# Mutating a minibinder against the Listeria grayi MmcQ/YjbR protein

A histidine on a target loop, approached by two binder helices, was the most distinctive residue of this site. The target was a MmcQ/YjbR family DNA-binding protein from Listeria grayi, and the binder was an 85-residue, three-helix minibinder. All structures and binding effects here were computed and would need experimental confirmation.

Target sequence: MCIVIVQHLKLLTLKGDLEMEKDILLLQKINKCLALPGTEEVFPFGAETHVLRLAEKMFALIHRMPTGELYMSLKCDPAKAEILMQEYRSIMPGYHLNKQHWITIVYHDDAATEVEAELEQKLIEASYRLVFYKLTKKKQQAFRLKYGGELFDKSE

Starting binder: ESIEEGIEFARALASLVEQGDLDPEEVSDESIEFFKQLYEALKEVAESISGEEGEELRELAEEFSSELEENLGILERAKAAAAAQ

A model of the two together, with the target as the first chain:
């Protein structure tokens, strides 16, 4: 028997009101991802999970946690992820994702962001590039022709 | 983690994998085990609640466990198919 499960279910049955308030932080992160060429936003099921993809492959997953945190999961090179997690308390292994390939950045609405905007942008772009370079060469070429290749000239 | 988080993530990951937006190996084995444990716990709760006072809780537990069973099946079949290649 799971007392915690029963308690959470009771809370859900009491939850009646839909939040109509705009989530500014969520929209900010979505818009940073959408600024990358050919990015689409999809909602697999439900409005709380935002998926950003290129060429039908996910490079960012953004989710507002019931406890209030905002999670942004990004693909990341394993060696870089290890260093980032040592340097930043708000960076953890990919939430429910392959920890060798993903990190999750944790944000709070009422606290200063540990991951600065410049680093955040670099991490988003790195995730995008990792996903892009895993596409077939044919798909990469088609994508470059349609959306331009400026971002792809920064392979580091 | 909350029940709601678990249900939502299982749904999202299953949909992404089923549509090809996410390769099955990107869903961790730890997460699959978590979803299994959540499913079993919800099923146990649904089976243990009787009487009129618990009807709403029982129905919610049954709804969540049924959804989780479906999505977990999608994830497990996709991971098994990928491993066979």
């Amino acid at each position: 028997m799971c007392i915690v499960i029963v308690q959470h279910l009771k809370l859900l049955t009491l939850k009646g009101d839909l939040e109509m308030e705009k989530d500014i932080l969520l929209l900010q992160k979505i818009n940073k991802c959408l600024a990358l060429p050919g990015t689409e936003e999809v909602f697999p099921f439900g409005a709380e999970t935002h998926v950003l993809r290129l060429a039908e492959k996910m490079f960012a997953l953004i989710h507002r946690m019931p406890t209030g945190e905002l999670y942004m999961s990004l693909k990341c090179d394993p060696a870089k992820a290890e260093i980032l997690m040592q340097e930043y308390r708000s960076i953890m292994p990919g939430y429910h994702l392959n920890k060798q390939h993903w990190i999750t950045i944790v944000y709070h609405d009422d606290a200063a962001t540990e991951v600065e905007a410049e680093l955040e942008q670099k991490l988003i772009e790195a995730s995008y590039r990792l996903v892009f370079y895993k596409l077939t060469k044919k798909k990469q070429q088609a994508f470059r022709l349609k959306y331009g290749g400026e971002l792809f000239d920064k392979s580091e | 983690e909350s029940i709601e988080e678990g249900i939502e993530f299982a749904r999202a990951l299953a949909s992404l994998v089923e549509q090809g937006d996410l390769d099955p190996e990107e869903v961790s084995d730890e997460s699959i085990e978590f979803f299994k444990q959540l499913y079993e716990a919800l099923k146990e709760v649904a089976e243990s609640i009787s009487g009129e006072e618990g009807e709403e809780l029982r129905e919610l537990a049954e709804e969540f466990s049924s959804e989780l069973e479906e999505n977990l099946g999608i994830l497990e079949r996709a991971k098994a198919a990928a491993a066979a290649q």

In the starting model, binder helices 1 and 2 met at target His96, the loop between them ran past several positively charged target residues, and helices 2 and 3 lay against the target's N-terminal helix. Each step mutated the running best, initially the starting binder.

## E1Q/E4D

At the binder's N-terminus, Glu1 grazed target Tyr95, and Glu4 formed a salt bridge with target Lys15. The pair was evaluated for its effect on binding, and the prediction was neutral. Gln1 brushed target His8, while the shorter Asp4 kept the salt bridge and touched target Leu12, so little changed chemically.

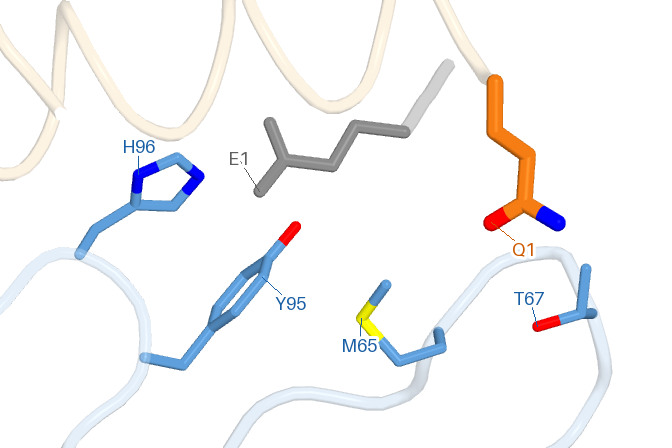
E1Q near target Met65, Tyr95 and His96, with the old side chain gray, the new one orange and target residues blue. Each close-up shows one of several predicted models, with close polar atoms joined by dashes; the text goes by what most predictions agree on, which may be fewer bonds.

## E4Q/F9T

Besides Glu4, this step changed binder Phe9, whose helix 1 ring sat against target Leu61, His63, Tyr95 and His96. Versus the running best, the variant was predicted to bind more weakly. Gln4 touched target Leu12 but lost the salt bridge, and Thr9 reached only His96. A small side chain probably left the ring's space unfilled, though either mutation could have contributed.

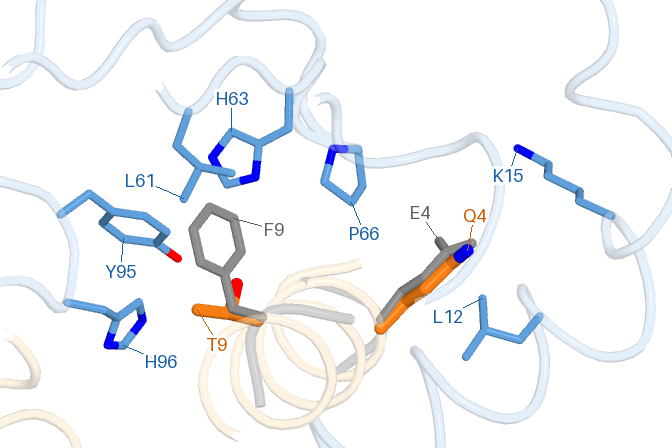
E4Q/F9T with target Lys15, Leu61, His63, Tyr95 and His96.

## L57V

Binder Leu57, in helix 3, rested on target Leu9 and Lys10. When introduced, L57V had essentially no effect on predicted binding. Valine kept both partners, suggesting that a smaller hydrophobic side chain sufficed.

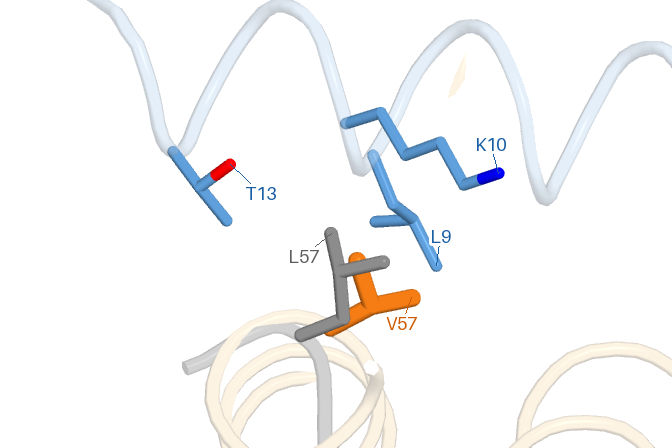
L57V beside target Leu9, Lys10 and Thr13.

## E30D

Binder Glu30, in helix 2, had no steady target contact. The computed call on E30D was neutral. Aspartate kept the charge and likewise stayed off the target, while binder Leu60 lost contact with target Leu12.

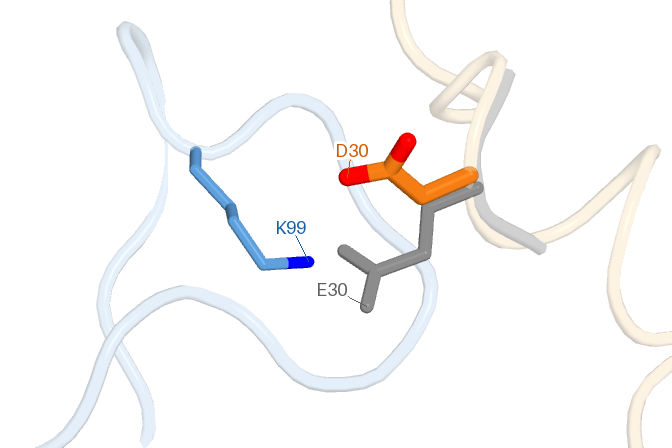
E30D near target Lys99.

## E25Q/E30Q

Along with Glu30, this step changed binder loop residue Glu25, which made a salt bridge with target Lys134 and a backbone hydrogen bond to target Asn98. The variant was predicted to bind far more weakly than the running best, and could not be placed confidently on the target. Removing negative charge near target lysines may have been responsible, but neither mutation was tested alone.

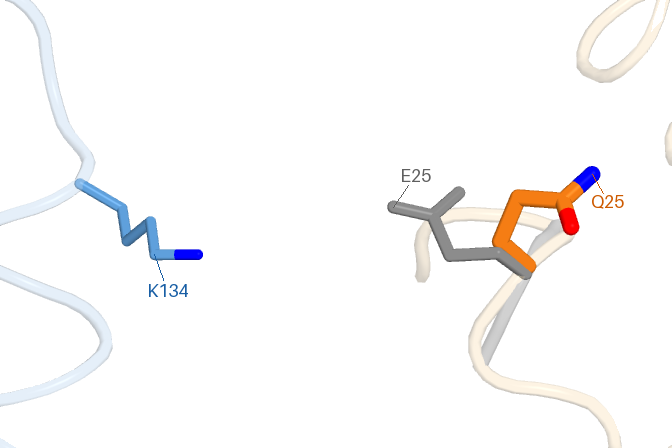
E25Q beside target Lys134.

## R11Q

Binder Arg11, in helix 1, lay against target Phe45. Introducing R11Q left predicted binding about the same. Glutamine kept that contact, which apparently needed no positive charge.

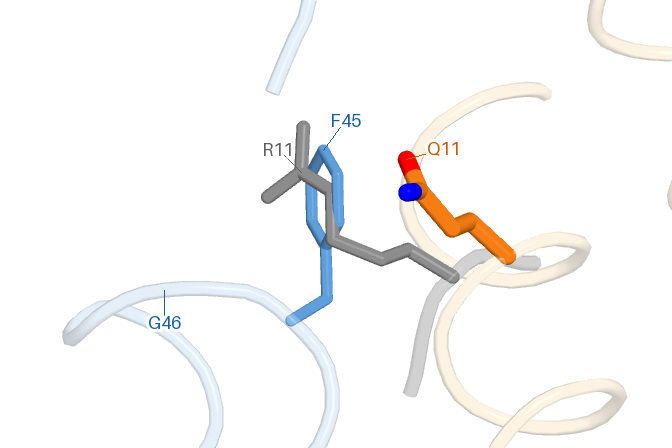
R11Q beside target Phe45 and Gly46.

## E1G/F9N

Binder Glu1 only skimmed target Tyr95, whereas Phe9 nestled among target Leu61, His63, Tyr95 and His96. The prediction for this pair was strongly unfavorable, and no reliable complex emerged. Small, polar asparagine would be a poor substitute for an aromatic ring. That reading also fitted the threonine variant, although E1G could not be ruled out.

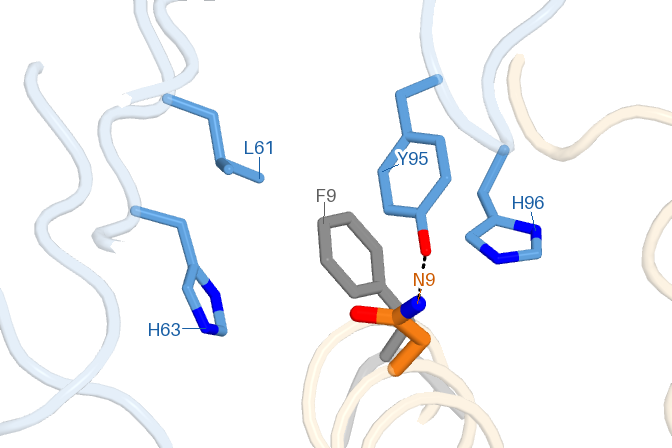
F9N among target Leu61, His63, Tyr95 and His96.

## I3N

Binder Ile3, early in helix 1, packed against target Ile5, His8 and Leu9. The variant and the running best were predicted to bind about equally. Asn3 made no steady contact, and binder Leu42, Val45 and Glu56 also lost contacts with the same target helix. The contacts did not explain why these losses were tolerated.

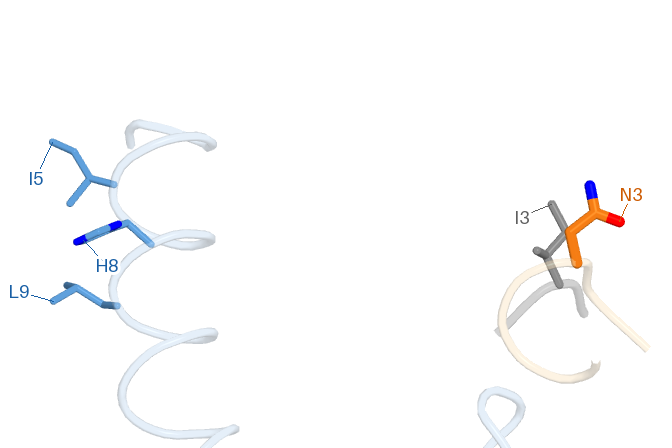
I3N near target Ile5, His8 and Leu9.

## E26Q/E44Y

Binder loop residue Glu26 formed a salt bridge with target Lys75, hydrogen-bonded to target His101 and Trp102, and paired backbones with target Asn98. Binder Glu44, in helix 2, grazed target Met1. Together the mutations severely impaired predicted binding, leaving no trustworthy pose. Glutamine can hydrogen-bond but cannot form a salt bridge, so charge was a plausible cause, as was the bulky new tyrosine.

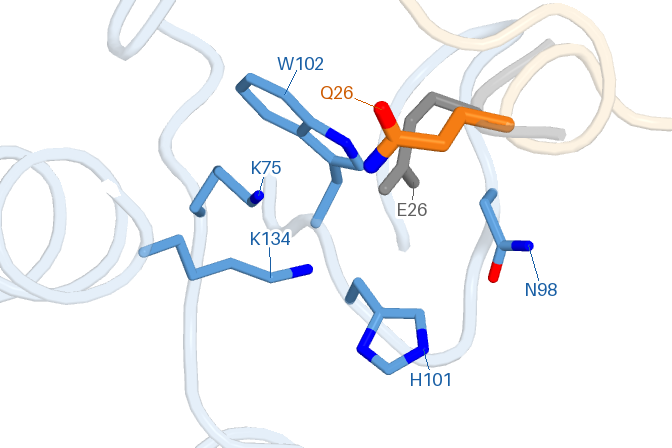
E26Q with target Lys75, Asn98, His101 and Trp102.

## E26V/V27G

This step changed binder Glu26, with its polar network around target Lys75, and neighboring Val27, which brushed target His96. The computed call was strongly unfavorable, and the binder's placement was uncertain. Valine offered neither charge nor side-chain hydrogen bonds, and glycine may also have loosened the loop.

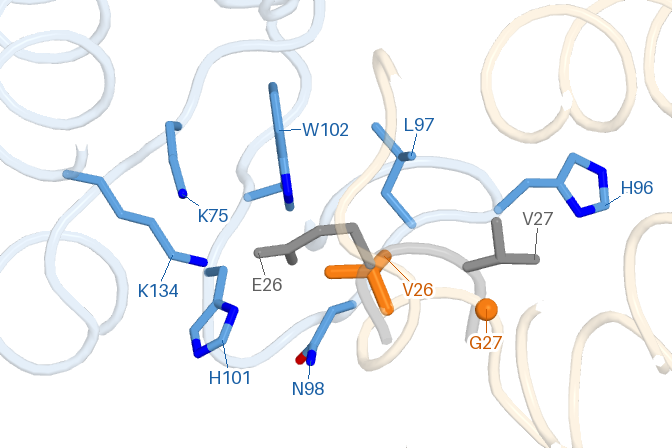
E26V/V27G laid onto the earlier design's pose, with target Lys75, His96, His101 and Trp102.

## E8S

Binder Glu8, in helix 1, pressed against target Glu48, bringing like charges together. Predicted binding for E8S matched the running best. Ser8 hydrogen-bonded to target Thr49, and binder Ala41 and Val45 gained contacts with target Met1 and Cys2, respectively. Relieving the repulsion was apparently insufficient, perhaps because packing against Glu48 was lost too.

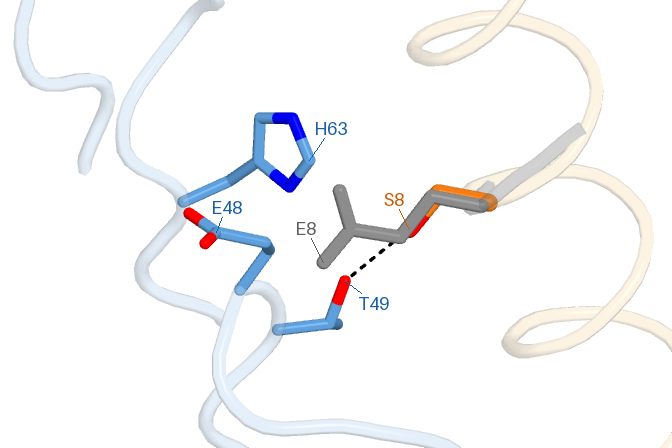
E8S near target Glu48, Thr49 and His63.

## S28A

Binder Ser28, in the loop before helix 2, lightly touched target His96, Leu97 and Asn98. On its own, S28A improved predicted binding, and the variant became the running best. Ala28 packed against His96 and Leu97 and made a backbone-to-backbone hydrogen bond with His96. Dropping the hydroxyl probably let the loop settle closer. This seemed to outweigh the loss of binder Phe34's contact with His96 and binder Ser31's bond to its backbone.

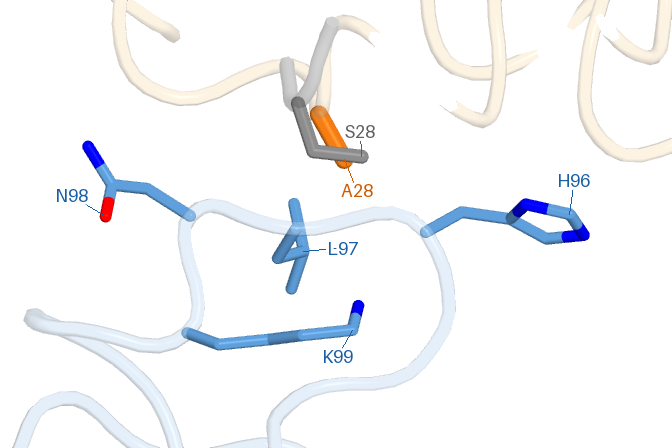
S28A beside target His96, Leu97 and Asn98.

## F35W/E44Q

In helix 2 of the running best, Phe35 leaned on target His96 and Glu44 on target Cys2. The prediction for the pair was favorable, and both mutations were carried forward. Trp35 stayed on His96, while Gln44 only grazed Cys2. Binder Leu13 gained contacts with target His96 and Leu97, and binder Glu1 let go of target Tyr95. The larger ring may have improved packing around the histidine, but its effect was not isolated.

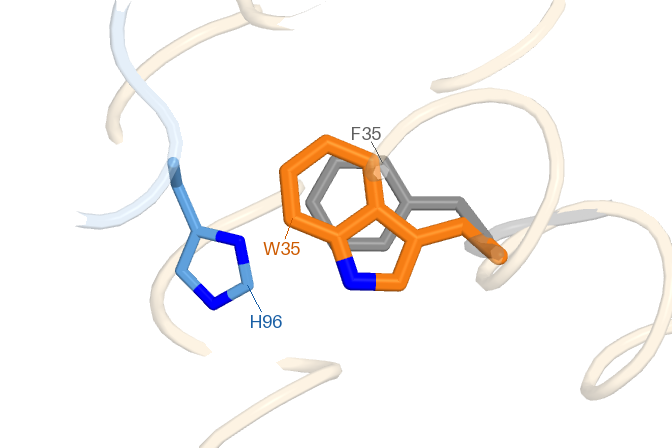
F35W against target His96.

## E8M/A41E

Binder Glu8 still faced target Glu48, and Ala41, in helix 2, skimmed target Met1, Cys2 and Ile5. The variant was predicted to bind more tightly and became the running best. Met8 packed against Glu48 without repulsion, and Glu41 reached Ile5. Unlike serine, methionine removed the charge while keeping the packing, which could explain the difference, though Glu41 might equally have supplied the gain.

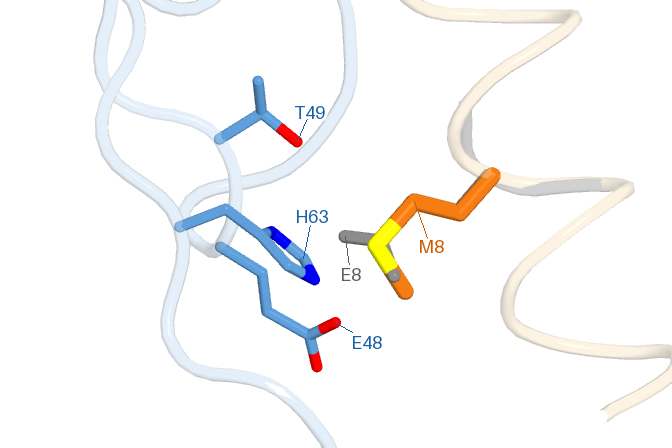
E8M near target Glu48, Thr49 and His63.

## E69D

Binder Glu69, in helix 3, made no lasting contact with the target. Introducing E69D had no appreciable effect on predicted binding. Aspartate also stayed clear, as expected for a conservative change outside the interface.

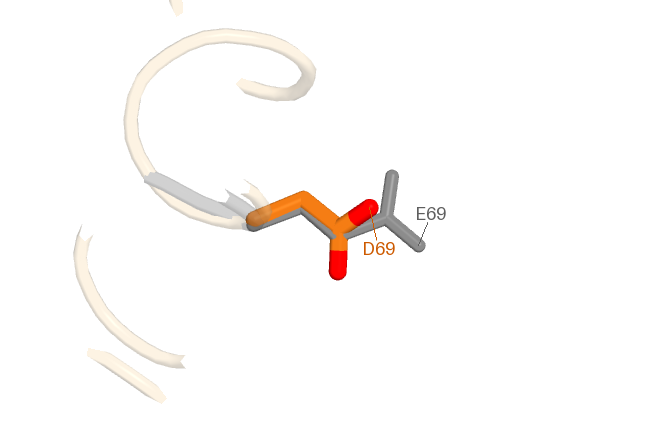
E69D, with no target residue close enough to be drawn.

## R11Q in the updated binder

Binder Arg11 still rested on target Phe45, now with Met8 a helical turn away. The computed call on R11Q was neutral. Gln11 kept the contact and Met8 also reached Phe45, while binder Phe9 lost contact with target Leu61. Arginine again appeared dispensable, but it stayed in the running best.

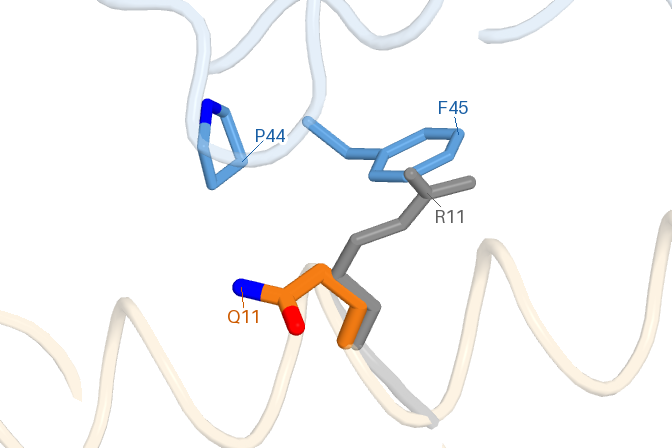
R11Q beside target Pro44 and Phe45.

## E26V/S31G

Binder Glu26 still engaged target Lys75, Asn98, His101 and Trp102, while Ser31, in helix 2, touched and hydrogen-bonded to target His96. The variant was predicted to bind far more weakly than the running best, with no dependable pose. Glycine would remove the serine hydroxyl and could destabilize the helix. Still, every variant lacking Glu26 fared this poorly despite different accompanying mutations, which pointed to the carboxylate without isolating it.

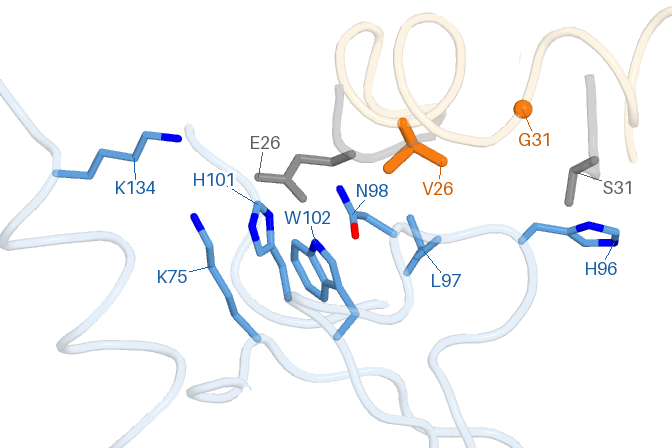
E26V/S31G laid onto the earlier design's pose, with target Lys75, His96, His101 and Trp102.

## The resulting design

The best design carried E8M/S28A/F35W/A41E/E44Q. It was predicted to bind far better than the starting binder, and its interface was modelled with confidence.

Final binder: ESIEEGIMFARALASLVEQGDLDPEEVADESIEFWKQLYEELKQVAESISGEEGEELRELAEEFSSELEENLGILERAKAAAAAQ

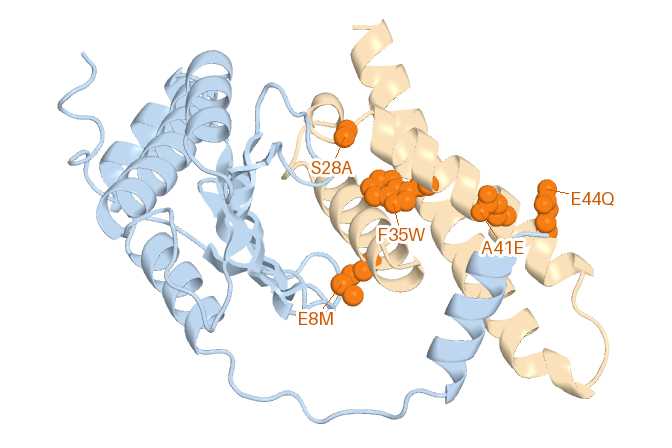
The whole final complex, with the target pale blue, the binder pale orange and side chains that differ from the start as orange spheres.

## What this target wants from a binder

The predictions favored close packing around target His96, with an aromatic ring at binder position 9 and alanine at 28, the only gain traced to a single mutation. Tryptophan at 35 and an uncharged methionine at 8, facing target Glu48, each arrived in a favorable pair, with Gln44 and Glu41 respectively.

They also favored an acidic binder loop, above all Glu26 against target Lys75, His101 and Trp102. Binder Asp21 and Asp23 paired with target Arg53 and Lys57 in the final model, but were never varied. Hydrophobic binder residues 42, 45, 57, 60 and 64 covered the target's N-terminal helix around Ile5 and Leu9, with valine sufficient at 57.

Binder positions 3, 11 and 69 tolerated the replacements tried. The changes to avoid, judging from predictions on paired mutations, were small polar side chains at 9, loss of the carboxylate at 26, and neutralizing Glu25 and Glu30 together.